# Substitutions in a nanobody directed at ribosomal protein uS7

The target is bacterial uS7, an RNA-binding protein of the small ribosomal subunit. The site spans several helices and adjoining loops, where a small hydrophobic patch lies among charged side chains.

Target sequence: MPRRKYSKTQRNPVDPVYNDPVIGSTINKILKRGKKSVAERIMYEALETVEKKTGKPARDVYILAIRNVAPTVQVKSKRVGGATYQVPIEIEEDRRQALAITWLMQFAEARKGAGFAQKFAEEIIEASENRGGAIKKKIDTHKMAEANKAFSHYRF

Starting nanobody: QVQLQESGGGLVQPGGSLRLSCAASGFTIRDNNMSWVRQAPGEGREWVSGILGGVGVKDYADSVKGRFTIARDNVKNTLYLLMDSLKSDDTAVYYCAKQSPGYIFFSVRTIDSWGQGTQVTVSS

In silico complex, binder last:
Amino acid sequence: MPRRKYSKTQRNPVDPVYNDPVIGSTINKILKRGKKSVAERIMYEALETVEKKTGKPARDVYILAIRNVAPTVQVKSKRVGGATYQVPIEIEEDRRQALAITWLMQFAEARKGAGFAQKFAEEIIEASENRGGAIKKKIDTHKMAEANKAFSHYRF
Amino acid sequence: QVQLQESGGGLVQPGGSLRLSCAASGFTIRDNNMSWVRQAPGEGREWVSGILGGVGVKDYADSVKGRFTIARDNVKNTLYLLMDSLKSDDTAVYYCAKQSPGYIFFSVRTIDSWGQGTQVTVSS
């Protein structure tokens, strides 16, 4: 059968348990590292742990974690007149979410101890409370952008 | 079928207040990310405020913080914008909007459904 590009379907993958597109998108990012069934197990195990430890709906804690981690600005290297500058660039809203999910996964992986699902749950809980490695990354990213504010005119 | 119907616009003096309403049908407002967007004459669309489905986190544009309040009534399936301390700069058509699923940051770019708009005019 011919297939057409269906941005609605591709932009709105839901998971089978929570029926939530954000959880579905996270599973897809985990999937890039392995099989779908493993990615789903990891995600649901992490969310179950979040709910048990916080007593709150896991989806709500996860959404709050993503919002707390997501940066609004970052520096990018830009060549101007033969020199390279660190230039503050605003991050588009849809990219903020994806970057936050990536940082949550990255800093969960960096934690010591148990398997990834447990470490991911820990990072999510801390991020929802404005703590953890992903939150530190966001803070440092914003500090770097502020430190280079004088170069903002080179973003054009 | 998603439908959004705004009401409550009108003419008001500077410093005045209005409450906009948006009746939603074809989906549950509680479970969806919703926004208000405005368009002044001759200008592009400006995102004003949004509320996340479920968790209900509210966001506001800097131009309206402290003056506007977004709210929802999940029983009536209705979104509200309470506008206080209105200024001439607030004159615009105000649209109720539904965000695309899976985006938790508000942007005009991620809106998939629009109402027809209600005119707000702030004039002495």

Numbering is sequential along each chain, not by an antibody scheme. Every structure and binding effect described here is computed, not measured.

At the start, the nanobody's CDR3 sets I104 against target I63, I66 and R67, and F105 against target R67, A70, E93, R96 and Q97. From CDR2, binder D59 forms a salt bridge with target R67. Substitutions are always in the nanobody and are made on the working design, the best one so far.

## 1. T110W/D112E

Neither T110 nor D112, both in CDR3, has a lasting contact with the target. The new design outperforms the start in silico and becomes the working design. W110 lies against target E93 and D94, while E112 remains unengaged. The indole's broad surface is the likelier contributor, though the pair does not separate the two effects.

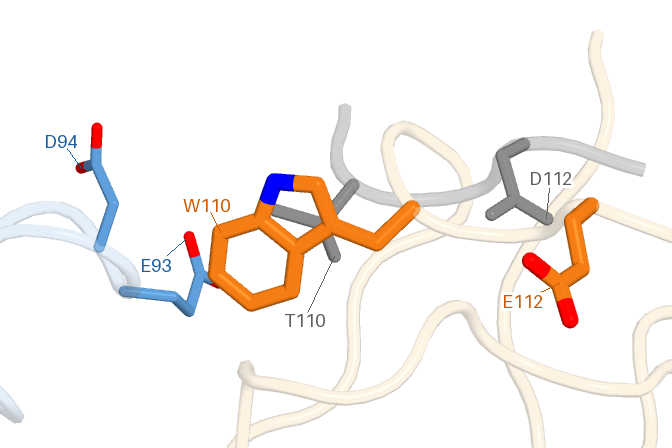
T110W/D112E beside target E93 and D94, with old side chains gray, new ones orange and target residues blue. Each close-up shows one of several predicted models, with close polar atoms joined by dashes; a bond that most other predictions lack is treated as absent in the text.

## 2. G54N/P101D

G54 in CDR2 grazes target D60, and P101 in CDR3 rests on target P21. The pair is predicted to be deleterious. N54 only brushes target R59 and D60, D101 still meets P21, and binder V55 gains target L64. These contacts do not explain the loss; the loops may depend on glycine's flexibility or proline's rigidity.

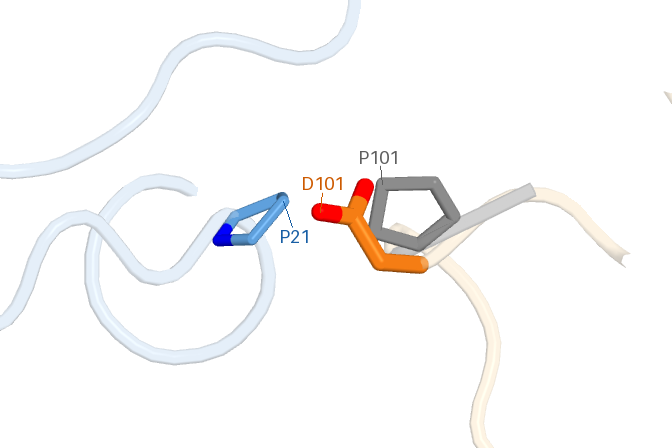
P101D beside target P21.

## 3. L52V/P101Y

L52 in CDR2 leans on target R67, and binder P101 on target P21. This design underperforms badly in silico. Both contacts survive, and Y101 even adds a hydrogen bond to the backbone of target N19. The cause is not evident, although losing the proline could again loosen CDR3.

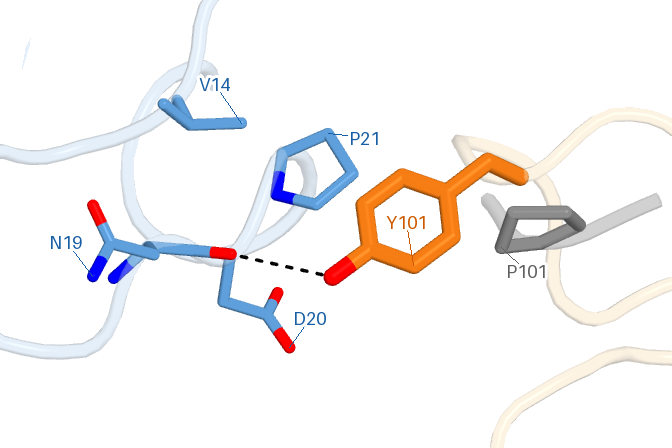
P101Y with target V14, N19, D20 and P21.

## 4. V55H/W110H

V55 in CDR2 touches target D60, while binder W110 covers target E93 and D94. Two histidines here are predicted to be deleterious. H55 stays against D60; H110 hydrogen-bonds to D94 but no longer reaches E93. A polar bond may be poor compensation for the larger ring, though H55 could share the blame.

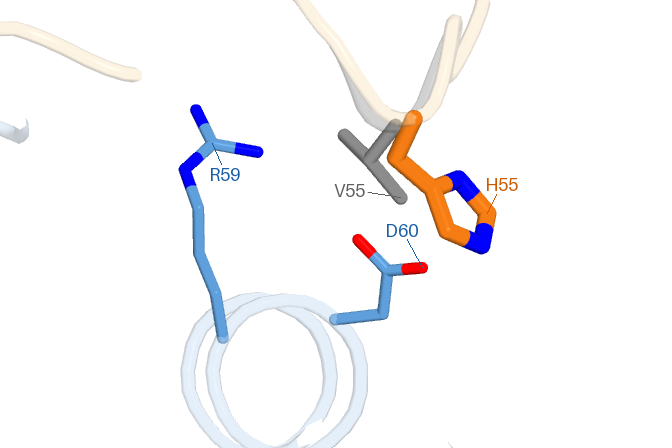
V55H near target R59 and D60, with the old binder superimposed on the new pose.

## 5. I104Q/R109K

Binder I104 sits against target I63, I66, R67 and Q97, with backbone hydrogen bonds to the last two. Binder R109 forms a salt bridge with target D94. The substitutions are predicted to be strongly deleterious, and the complex cannot be modelled reliably. Since lysine preserves the charge, the likelier culprit is the polar amide introduced at the hydrophobic patch.

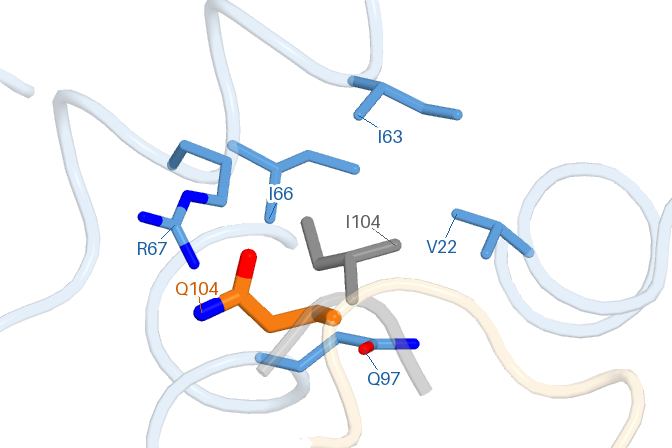
I104Q overlaid on the earlier design's pose, with target V22, I63, I66, R67 and Q97.

## 6. F105S/F106D

In CDR3, F105 spans target R67, A70, E93 and Q97, whereas F106 only skims E93. The variant falls far below the working design in silico, with no dependable placement on the target. Serine could hardly fill the space of the F105 ring, and an aspartate near target E93 may add repulsion.

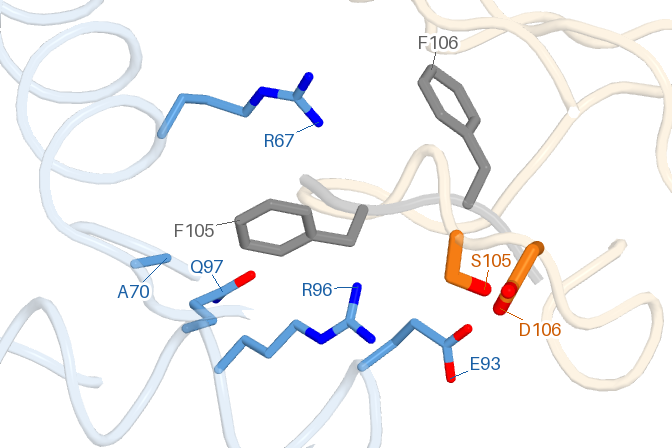
F105S/F106D overlaid on the earlier design's pose, with target R67, A70, E93, R96 and Q97.

## 7. D59I/Y103K

Binder D59 pairs with target R67, and Y103 in CDR3 lightly touches target D94 and Q97. The predicted effect is strongly deleterious. I59 merely grazes R67, although K103 gains a salt bridge to D94 and binder V55 a backbone hydrogen bond to target D60. Salt bridges may not be interchangeable here: the lost one plausibly positions an arginine against which CDR3 also rests.

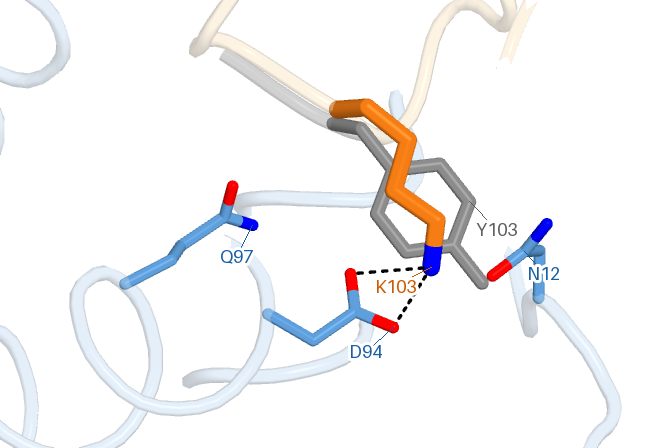
Y103K with target N12, D94 and Q97.

## 8. V57I/G102S

V57 in CDR2 contacts target R67, and G102 in CDR3 makes a backbone hydrogen bond to target Q97. The pair is predicted to be beneficial, and both substitutions are carried forward. I57 and S102 keep the same contacts, leaving the gain unexplained. Isoleucine might fit more snugly, or serine might restrain the loop.

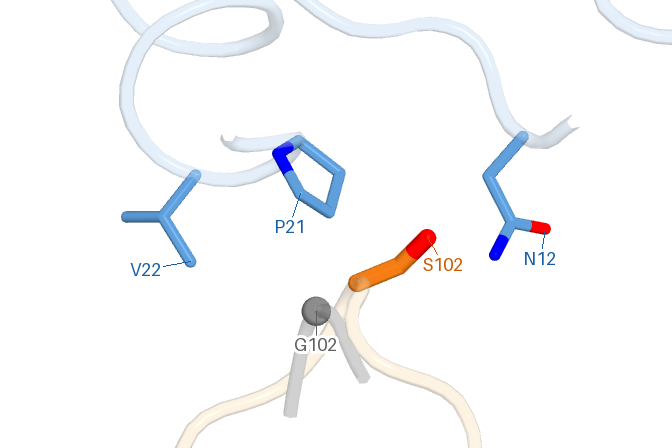
G102S near target N12, P21 and V22.

## 9. F106M/R109E

Binder F106 brushes target R67 and E93, while binder R109 now forms salt bridges with target E92 and E93. This design underperforms in silico. M106 has no persistent partner, and E109 lies against target K8. Binder S102 and W110 gain contacts with target N12 and K8, respectively, but binder I104 loses its backbone bond to R67. Reversing a charge beside the acidic cluster probably costs more than the new contacts return.

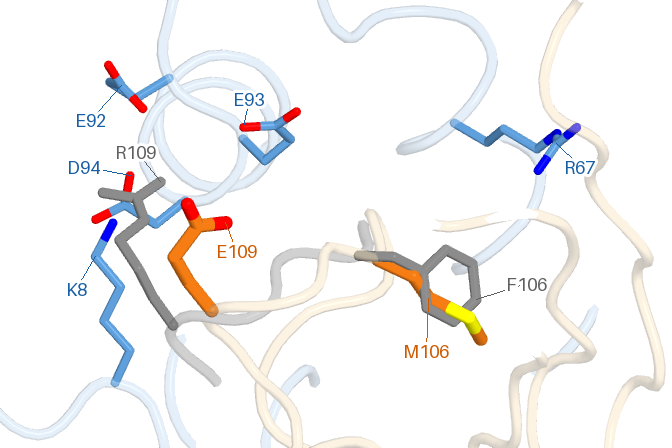
F106M/R109E with target K8, R67, E92, E93 and D94.

## 10. L52R/P101V

Binder L52 is in glancing contact with target I63 and R67, and binder P101 rests on target P21. Replacing both is predicted to be strongly deleterious, and no trustworthy complex emerges. An arginine could crowd and repel target R67. This is also another unfavorable design lacking P101, although that residue is never changed alone.

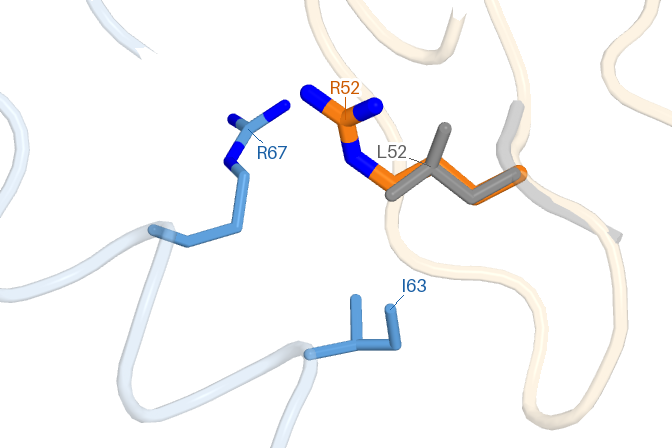
L52R overlaid on the earlier design's pose, beside target I63 and R67.

## 11. K98Q/S102N

K98 in CDR3 has no stable target contact, and binder S102 holds the backbone bond to target Q97. The variant outperforms the working design in silico and replaces it. N102 keeps that bond, nestles against target R11 and N12, and hydrogen-bonds to the backbone of target Q10 and N12. Binder Q98 grazes R11, and binder E112 now rests against it. Asparagine appears to tie the target's N-terminal loop to CDR3, while removing the lysine may ease the approach of R11.

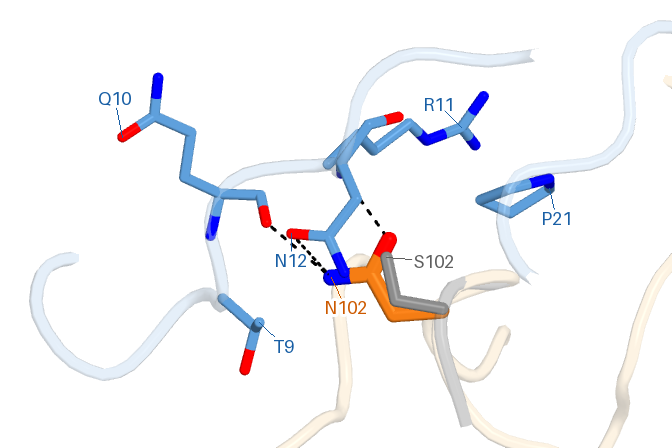
S102N with target T9, Q10, R11, N12 and P21.

## 12. N102L/W110T

Binder N102 links the target's Q10–N12 stretch with Q97, and binder W110 covers target E93 and D94. In silico, the design underperforms by a wide margin. L102 retains the Q97 bond and touches N12, but its side chain cannot hydrogen-bond to the loop. T110 makes no lasting contact, and binder P101 and E112 lose target R11. A new contact between binder S107 and target E93 seems too little to offset these losses.

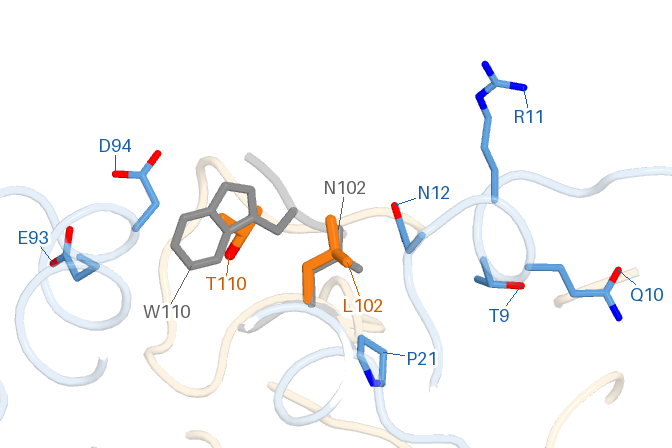
N102L/W110T with target T9 through N12, P21, E93 and D94.

## 13. I104W/F105I

Binder I104 occupies the patch at target I63, I66 and R67, while F105 next to it reaches target R67, A70, E93, R96 and Q97. The combination is predicted to be deleterious. W104 keeps the backbone bonds, hydrogen-bonds to target D20 and spreads onto target V22, I23, R59 and Y62. However, I105 retains only R96 and Q97, and binder I57 shifts from R67 to I63. The extra bulk may not repay the disturbed packing around R67.

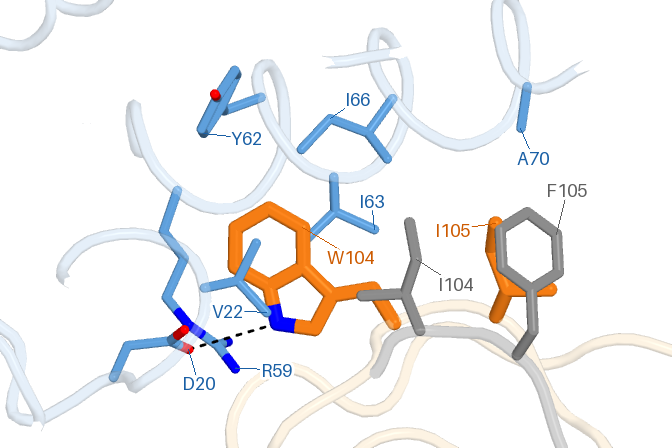
I104W/F105I with target D20, V22, R59, Y62, I63, I66 and A70.

## 14. D59P/F105V

Binder D59 and F105 both engage target R67, one through charge and the other as part of its broad aromatic contact. The variant underperforms severely in silico and has no well-defined binding mode. Removing both supports for R67 is a plausible cause, and proline may also distort the local backbone.

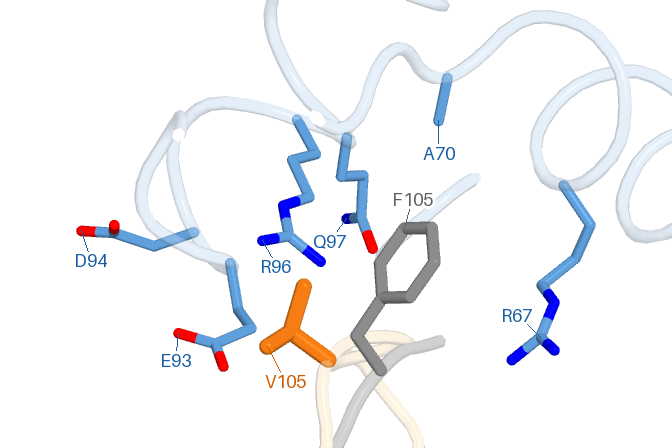
F105V overlaid on the earlier design's pose, with target R67, A70, E93, D94, R96 and Q97.

## 15. V55K/D59S

In CDR2, V55 touches target D60 and D59 pairs with target R67. These substitutions are predicted to be highly deleterious, leaving the complex too uncertain to read contacts from. Lysine could in principle pair with D60, but making CDR2 more positive near target R59 and R67, while removing its salt bridge, probably outweighs that.

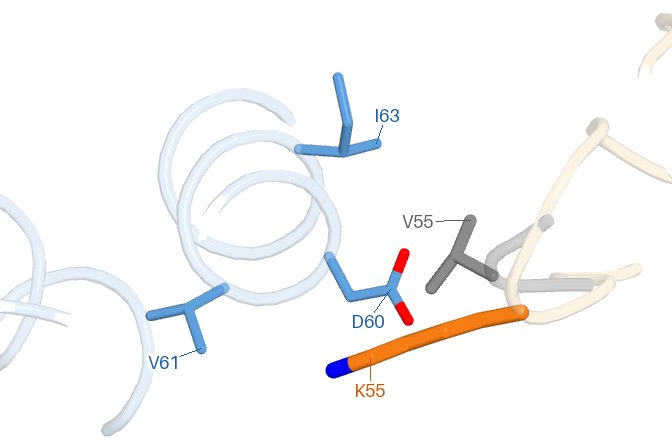
V55K overlaid on the earlier design's pose, near target D60, V61 and I63.

## 16. N102I/W110T

Binder N102 hydrogen-bonds to the backbone of target Q10 and N12, and binder W110 lies over target E93 and D94. A large deleterious effect is predicted. I102 keeps only its backbone bond to target Q97, and T110 is disengaged. Binder P101 and E112 lose their packing against target R11, although binder R109 gains some against target E92. The pattern resembles design 12, but both include W110T, so the cost of losing asparagine cannot be isolated.

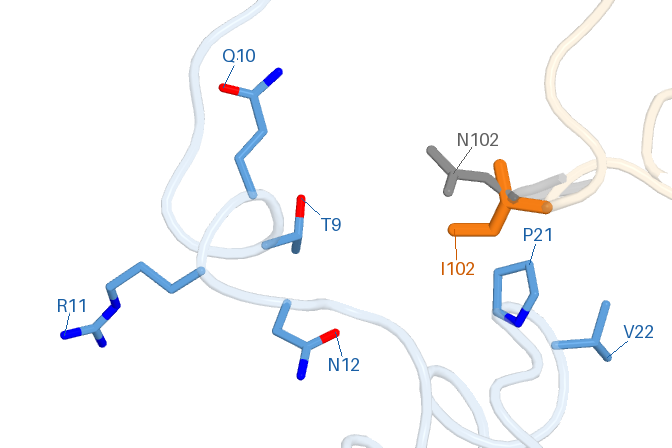
N102I with target T9 through N12, P21 and V22.

## The resulting nanobody

Design 11 is the best overall, carrying V57I/K98Q/G102N/T110W/D112E relative to the start. It far outperforms the starting nanobody in silico, and its interface is modelled with confidence.

Final sequence: QVQLQESGGGLVQPGGSLRLSCAASGFTIRDNNMSWVRQAPGEGREWVSGILGGVGIKDYADSVKGRFTIARDNVKNTLYLLMDSLKSDDTAVYYCAQQSPNYIFFSVRWIESWGQGTQVTVSS

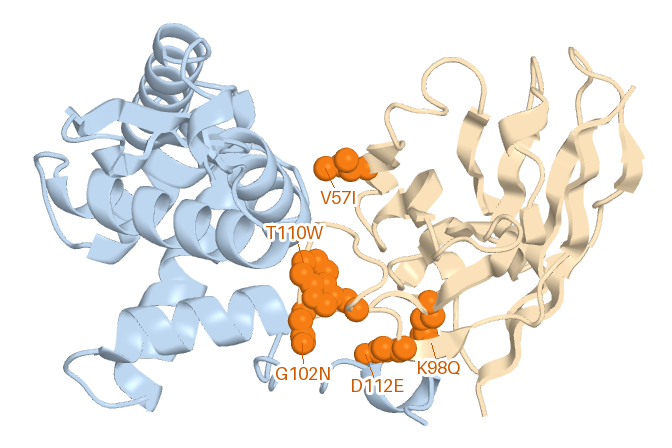
The final complex, with the target pale blue, the nanobody pale orange and side chains that differ from the start as orange spheres.

## What this target wants

The predictions favor an interface centered on target R67 and the neighboring hydrophobic patch. On the binder, that means an aliphatic residue at 104, an aromatic ring at 105, a carboxylate at 59 and a hydrophobic side chain at 57. Backbone hydrogen bonds from binder 102 and 104 to target Q97 support this core.

On the flanks, the target's acidic E92–D94 stretch suits binder R109 and the broad ring of W110. Its N-terminal loop suits an amide at binder 102 that can bond to exposed backbone, with binder E112 forming a salt bridge to target R11 and binder P101 resting against target R11 and P21.

Because the substitutions come in pairs, these individual preferences remain inferences. The predictions disfavor designs that make the core polar, shrink binder F105 or W110, remove binder D59 or P101, place an acid at 109, or swap N102 for an aliphatic residue. New contacts elsewhere do not rescue any such design.